Weighing side-chain replacements in a nanobody against a bacterial HPt domain-containing protein

The target, a bacterial HPt domain-containing protein: MTDELPKKHLFTTMNYLLDLNHLRALEEISPGGETYKFMSELCILFLKDAPSAIQDLSKALVKGDIKAITQQSYRLKSMSSSLGATYMSDLCLQIERAMSEIDKDMALARTLGEQLKDAFLVTRDQVQAYVAQLPKPK

The starting binder, a nanobody: EVQLVESGGGLVQPGGSLRLSCTASGMIPRNNLMGWYRQAPGNQRELAATIYDGFGGIYADSVKGRFTISRDKNTVYLQMNSLKPEDTAVYYCHLRFNTSNERLREYWGQGTQVTVSS

Folding the sequences together gives this model.
């Protein structure tokens, strides 16, 4: 009988945190072949806007504002999935699902909201590492 | 067959505003990039603004704070405020994506003239 090791889960989670194949596909569509400029600005936008969306979502979760929770979780899901931040996107999807039930599961949504804050911190580190390794022009 | 249809150019005084629109039609993958390039006489075509789904716009430094790009499905808009004579150019809608066979495709609009002059 063997249990999953924390380190092995972390390696799987790192690709789940930030999907490098998705990022490589984005690099291929970079405007004018300026991959560094496009990818770094996209990552900067994520790093700037995701915390704001998480804060707005957290406020909505405290108030129990179903419409605001749905709006902010959709916004954050869209941003996360578009960058390949799969774990954050899945957490947002679970919040959306919790709000779409007849009997809203607010306790689950609030738990997922706390997990989302932690997910951002580790995802941020991966995004910053990705940007640091991008080949700079000239 | 992908086609881009632009509108909204014209002549305005310095400090004025214009709104460009561009609608893409045809088979377009979800993962695509839409935006606006501009070309002044004697210059190379340069990126003005581009937008990727789920994010705000990415702008050239020369237009940052004055231009706002937005997107609704396959229509992209460029709101141009506080226009300056140096914004005078032909503005081209641009669409870029990879096909399922990983082939890059680029499409350009016909161009719309923006003239900023007193």
């Amino acid at each position: 009988m063997t249990d999953e090791l924390p380190k092995k889960h972390l390696f799987t989670t790192m690709n789940y945190l930030l999907d490098l194949n998705h990022l490589r596909a984005l690099e291929e569509i970079s405007p004018g072949g300026e991959t560094y400029k496009f990818m770094s600005e996209l990552c900067i936008l994520f790093l700037k806007d995701a915390p704001s969306a998480i804060q707005d979502l957290s406020k909505a979760l405290v108030k129990g504002d179903i419409k605001a929770i749905t709006q902010q979780s959709y916004r954050l899901k869209s941003m996360s999935s578009s960058l390949g931040a799969t774990y954050m996107s899945d957490l947002c999807l679970q919040i959306e699902r919790a709000m779409s039930e007849i009997d809203k599961d607010m306790a689950l949504a609030r738990t997922l909201g706390e997990q989302l804050k932690d997910a951002f911190l580790v995802t941020r580190d991966q995004v910053q590492a990705y940007v640091a390794q991008l080949p700079k022009p000239k | 067959e992908v086609q881009l249809v632009e509108s909204g150019g014209g002549l305005v005084q310095p400090g004025g505003s214009l709104r460009l629109s561009c609608t893409a039609s045809g088979m377009i993958p979800r993962n695509n990039l839409m935006g606006w390039y501009r070309q002044a006489p004697g210059n190379q075509r340069e990126l003005a603004a581009t937008i990727y789904d789920g994010f705000g716009g990415i702008y050239a430094d020369s237009v940052k704070g004055r231009f706002t790009i937005s997107r609704d499905k396959n229509t992209v808009y460029l709101q141009m405020n506080s226009l300056k004579p140096e914004d005078t150019a032909v503005y081209y809608c641009h669409l870029r994506f990879n096909t399922s066979n990983e082939r890059l495709r680029e499409y350009w609009g016909q161009g719309t003239q923006v003239t900023v002059s007193s």

The site is a largely nonpolar helical surface with an adjoining loop. The binder's CDR2 lies against the helices, its CDR1 Leu33 touches target Pro31 and Phe38, and its CDR3 Arg96 hydrogen-bonds to the backbone of target Ile29 and Ser30. Numbering runs sequentially along each chain, not by an antibody scheme. All structures and binding effects here are computed rather than measured.

The first step combines binder Thr50→Met in CDR2 with Asn98→Phe in CDR3. Thr50 has no steady target contact, while Asn98 hydrogen-bonds to target Glu28. What would you expect from this pair?

Prediction: Expect weaker binding, so the starting design stays. The variant cannot be placed confidently on the target. Phenylalanine cannot supply the hydrogen bond, which may matter, but either replacement could be responsible.

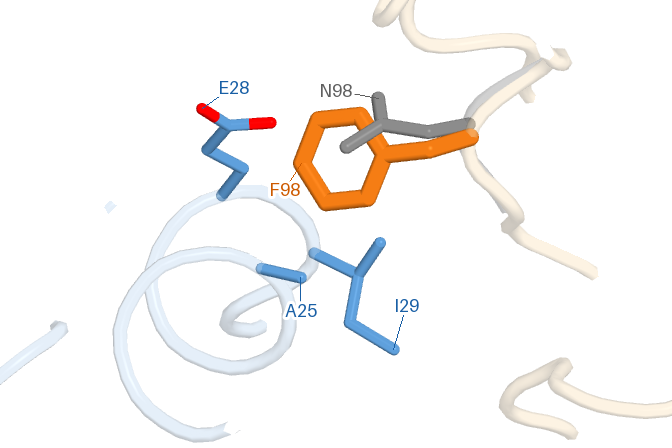
Asn98→Phe laid onto the earlier pose, with the old side chain gray, the new one orange, and target Ala25, Glu28 and Ile29 blue. The close-ups each come from a single predicted structure, whose polar contacts are dashed; some don't hold up in repeat predictions, and the text doesn't count them.

Binder Phe55, in CDR2, sits among target Leu42, Leu45, Phe46, Met79, Ser82 and Leu83. What consequence does Phe55→Ile have for binding?

Prediction: Binding becomes much stronger, and Ile55 is carried forward. It touches the same residues except Leu83, and binder Tyr52 gains a hydrogen bond to target His22. This greasy patch probably accommodates a compact aliphatic side chain more easily than a rigid ring.

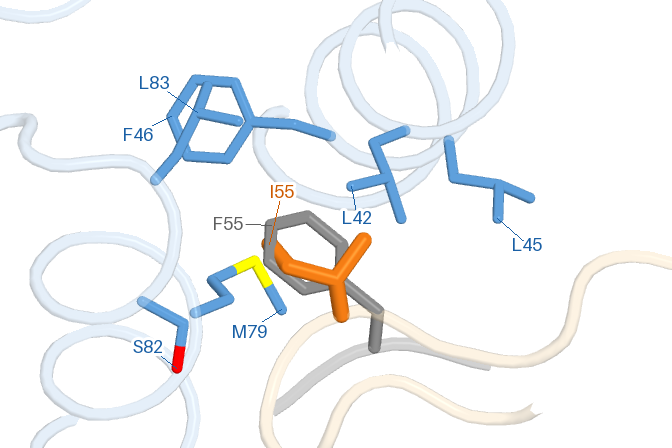
Phe55→Ile among target Leu42, Leu45, Phe46, Met79, Ser82 and Leu83.

Binder Asn32, in CDR1, only grazes target Ile29. Would Asn32→Ser be worth keeping?

Prediction: No, binding declines with it. Ser32 makes no lasting contact, and binder Leu33, Tyr52 and Ile55 lose their respective contacts with target Pro31, His22 and Phe46. Such scattered losses suggest that Asn32 helps shape the binding loops.

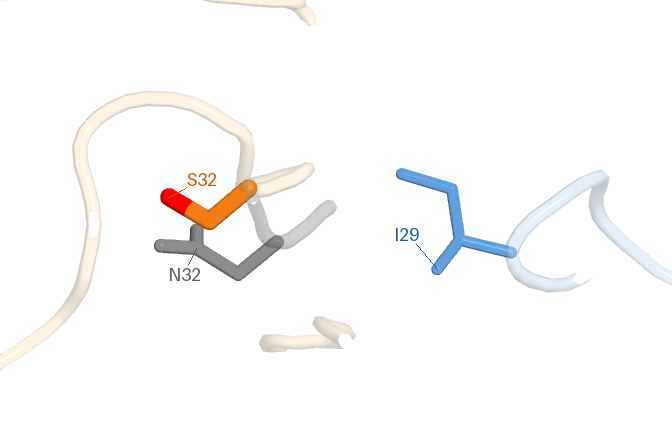
Asn32→Ser beside target Ile29.

Binder Ile58, in CDR2, rests against target Phe38, Glu41 and Leu42. True or false: compared with the best design so far, Ile58→Asn changes binding very little.

Prediction: False; binding deteriorates sharply. No reliable bound arrangement emerges. A polar amide is probably a poor cover for the nonpolar side chains of target Phe38 and Leu42.

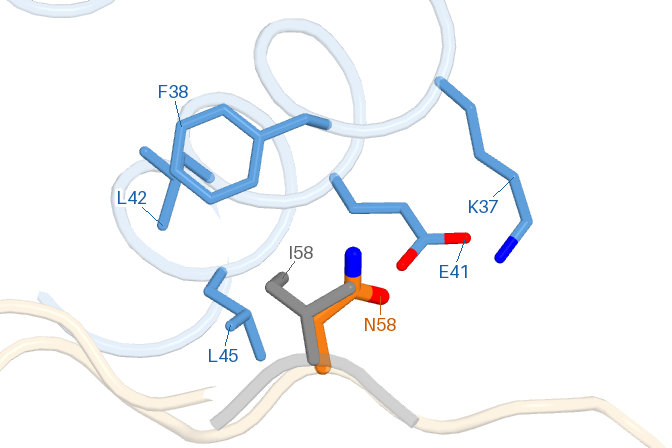
Ile58→Asn laid onto the earlier pose, near target Lys37, Phe38, Glu41, Leu42 and Leu45.

Binder Ile58→Gln puts a longer amide where isoleucine meets target Phe38, Glu41 and Leu42. Does this variant retain less affinity than the best design so far?

Prediction: Yes, it retains far less. Its placement is again uncertain. Extra reach apparently does not make up for losing a branched hydrocarbon.

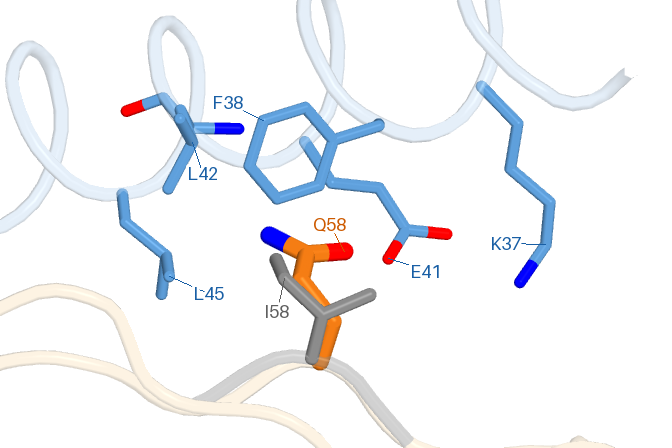
Ile58→Gln laid onto the earlier pose, near target Lys37, Phe38, Glu41, Leu42 and Leu45.

The next step pairs binder Tyr52→Trp with Ile58→Asn. Tyr52, in CDR2, touches target Leu26, Leu42 and Ser82 and hydrogen-bonds to His22 and the Ser82 backbone; Ile58 covers target Phe38, Glu41 and Leu42. Where does the variant land relative to the best design so far?

Prediction: Far below it, with no dependable model of the complex. Asn58 alone is enough for a large drop, so this says little about tryptophan.

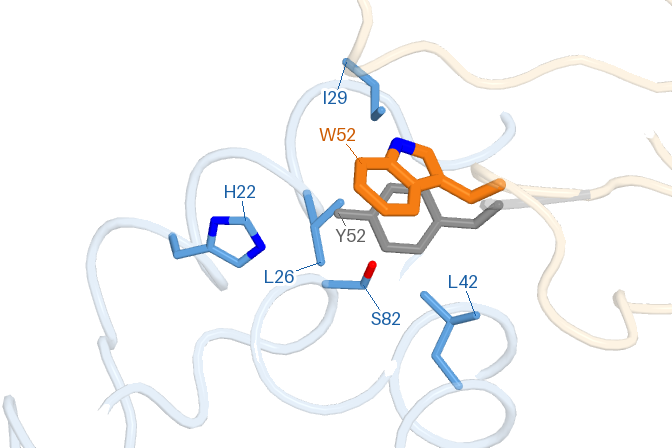
Tyr52→Trp laid onto the earlier pose, near target His22, Leu26, Ile29, Leu42 and Ser82.

Binder Asn31, in CDR1, lightly brushes target His22 and Ile29. What would you expect from Asn31→Ile?

Prediction: Expect stronger binding, and Ile31 joins Ile55 in the best design so far. It nestles against target His22, Ala25, Leu26 and Ile29, although binder Asn98 stops touching Ile29. A nonpolar side chain likely suits this mostly hydrophobic helix face better than an amide does.

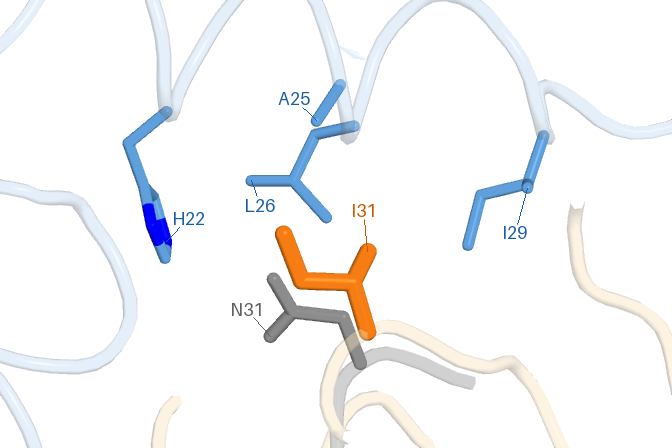
Asn31→Ile beside target His22, Ala25, Leu26 and Ile29.

Binder Ile55 now contacts target Leu42, Leu45, Phe46, Met79, Ser82 and Leu83. What consequence does Ile55→Phe have with Ile31 in place?

Prediction: Binding becomes much weaker, so Ile55 stays. The ring reaches the same residues except Met79. This mirrors the earlier comparison and suggests that shape matters here as well as hydrophobicity.

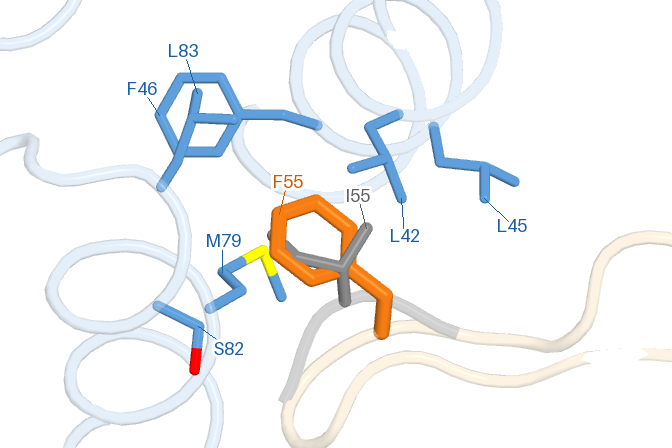
Ile55→Phe among target Leu42, Leu45, Phe46, Met79, Ser82 and Leu83.

Binder Tyr52 still lies against target Leu26, Leu42 and Ser82, with hydrogen bonds to His22 and the Ser82 backbone. Would Tyr52→Met be worth keeping?

Prediction: Not especially; binding barely changes, and tyrosine stays. Met52 preserves that packing without the hydrogen bonds, while binder Ile55 loses touch with target Phe46. Packing therefore seems to be the main job at position 52.

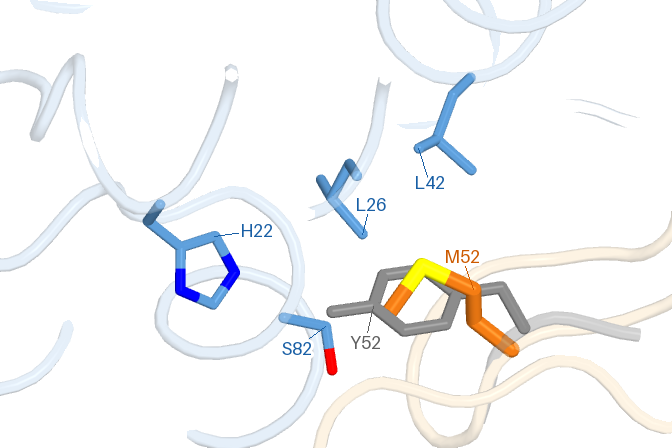
Tyr52→Met near target His22, Leu26, Leu42 and Ser82.

Binder Ile58→Pro alters the residue lying on target Phe38, Glu41 and Leu42. True or false: this replacement changes binding very little.

Prediction: False; binding deteriorates greatly. Pro58 touches target Lys37 and Phe38, leaving Glu41 and Leu42, and binder Ile55 loses target Phe46 and Met79. Binder Leu33 and Tyr52 gain contacts with target Ser30 and Phe38, respectively. Proline's constrained backbone may shift CDR2 out of its seat.

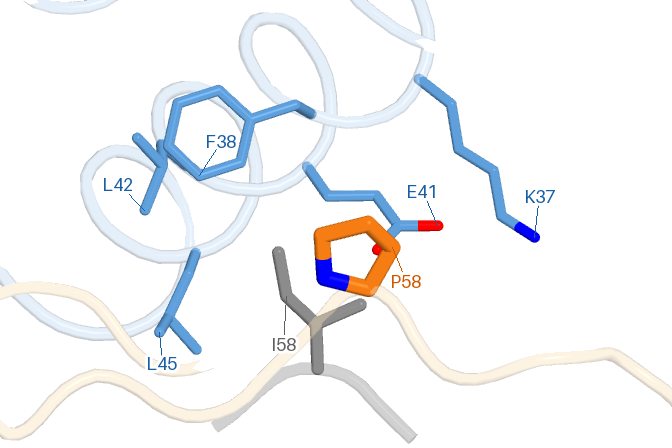
Ile58→Pro near target Lys37, Phe38, Glu41, Leu42 and Leu45.

Another step combines binder Ile31→Phe and Gly54→Thr. Ile31 meets target His22, Ala25, Leu26 and Ile29, while Gly54, in CDR2, skims target Ser78, Met79 and Ser82. Does this variant retain less affinity than the best design so far?

Prediction: Yes, much less, and it finds no convincing position on the target. Both replacements add bulk, so crowding is plausible, but neither can be singled out.

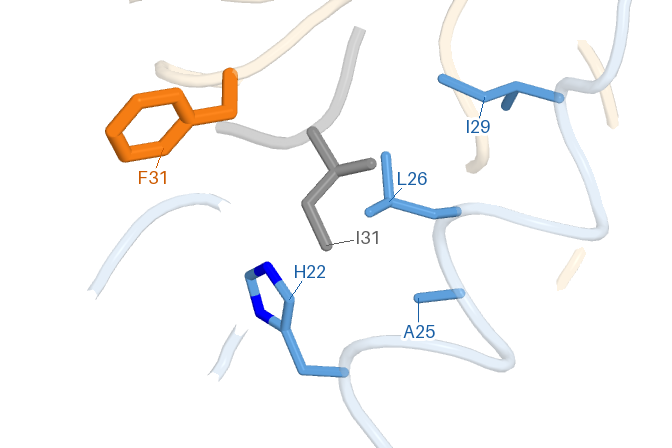
Ile31→Phe laid onto the earlier pose, beside target His22, Ala25, Leu26 and Ile29.

Binder Ile31→Val shortens the side chain touching target His22, Ala25, Leu26 and Ile29. Where does this variant land relative to the best design so far?

Prediction: On par, and Ile31 is retained. Val31 keeps only the Leu26 contact, which suggests that modest size and nonpolar character matter more than reaching every neighbour.

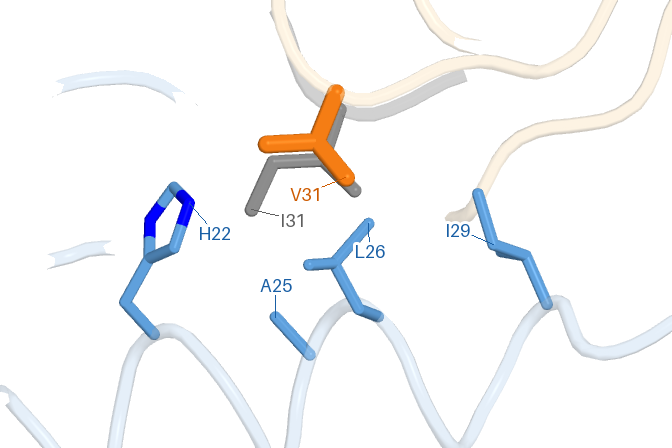
Ile31→Val beside target His22, Ala25, Leu26 and Ile29.

Binder Asn32 makes just a glancing contact with target Ile29. What would you expect if Asn32→Trp were applied?

Prediction: Expect much weaker binding. Trp32 presses against target His22, Leu26 and Ile29, while binder Asn98 loses its hydrogen bond to target Glu28. The new packing does not explain the drop. As with serine, removing asparagine may disturb the loops.

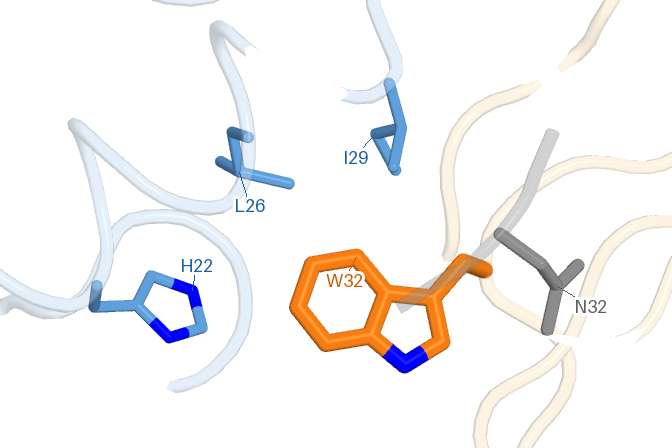
Asn32→Trp near target His22, Leu26 and Ile29.

Binder Gly54→Arg and Ile55→Val come together. Gly54 lies at the edge of target Ser78, Met79 and Ser82, and Ile55 contacts target Leu42, Leu45, Phe46, Met79, Ser82 and Leu83. What consequence does the pair have?

Prediction: Binding becomes far weaker. Arg54 hydrogen-bonds to target Tyr74, but Val55 scarcely reaches Ser82, and binder Ile58 loses target Leu42. Binder Asp53 now bonds to target Ser82 through its side chain instead of its backbone, as it also does with Pro58. Arginine may lift the loop away, valine may be too short, or both.

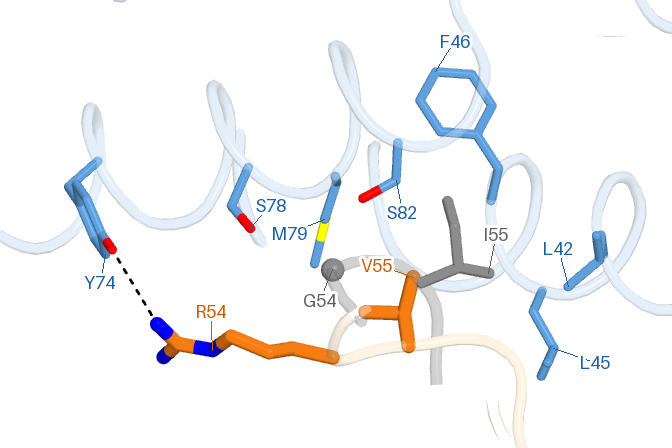
Ile55→Val and Gly54→Arg near target Leu42, Leu45, Phe46, Tyr74, Ser78, Met79 and Ser82.

The next step pairs binder Tyr52→Met with Ile55→Leu. Tyr52 touches target Leu26, Leu42 and Ser82 and hydrogen-bonds to His22 and Ser82; Ile55 occupies the patch around target Phe46 and Met79. Would the pair be worth keeping?

Prediction: Yes, binding improves, and both are kept. Met52 touches target Leu26 and Leu42, and Leu55 touches Phe46, Met79 and Ser82. Since Met52 alone changes little, the gain points to Leu55, at least alongside methionine. Its narrower footprint does not explain the gain, though its branching may fit better.

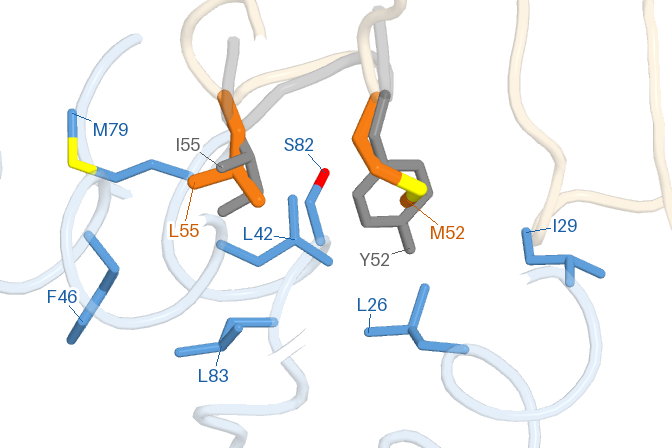
Ile55→Leu and Tyr52→Met near target Leu26, Ile29, Leu42, Phe46, Met79, Ser82 and Leu83.

The best design overall carries Asn31→Ile, Tyr52→Met and Phe55→Leu, and is predicted to bind far better than the start: EVQLVESGGGLVQPGGSLRLSCTASGMIPRINLMGWYRQAPGNQRELAATIMDGLGGIYADSVKGRFTISRDKNTVYLQMNSLKPEDTAVYYCHLRFNTSNERLREYWGQGTQVTVSS

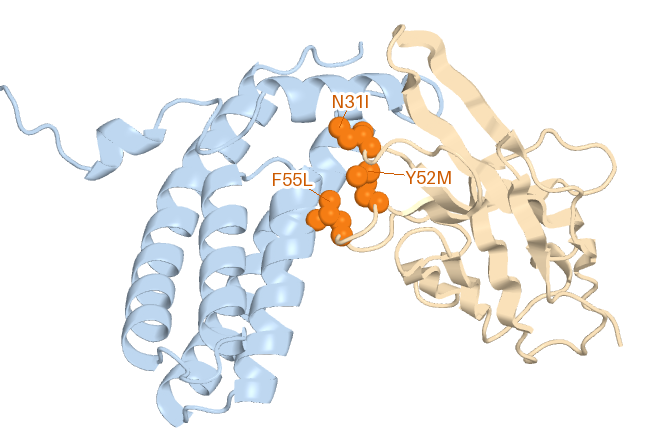
The whole final complex, with the target pale blue, the binder pale orange and side chains that differ from the start as orange spheres.

Against this target, the predictions favor a hydrophobic CDR2 with moderately sized side chains. Binder position 55 does best with leucine (tested alongside Met52) or isoleucine against target Phe46 and Met79. Position 58 favors isoleucine over target Phe38 and Leu42, and position 52 accepts methionine or tyrosine against target Leu26 and Leu42. In CDR1, position 31 favors isoleucine or valine. Around this core, the best model keeps binder Leu33 on target Pro31 and Phe38, along with hydrogen bonds from the binder's Asp53 backbone to target Ser82, binder Arg96 to the target's Ile29 backbone, and binder Asn98 to target Glu28.

The predictions disfavor phenylalanine at binder position 55, amides or proline at 58, and serine or tryptophan in place of Asn32. Binder Thr50, Gly54 and Asn98 look safest left alone, though the evidence there comes only from paired replacements.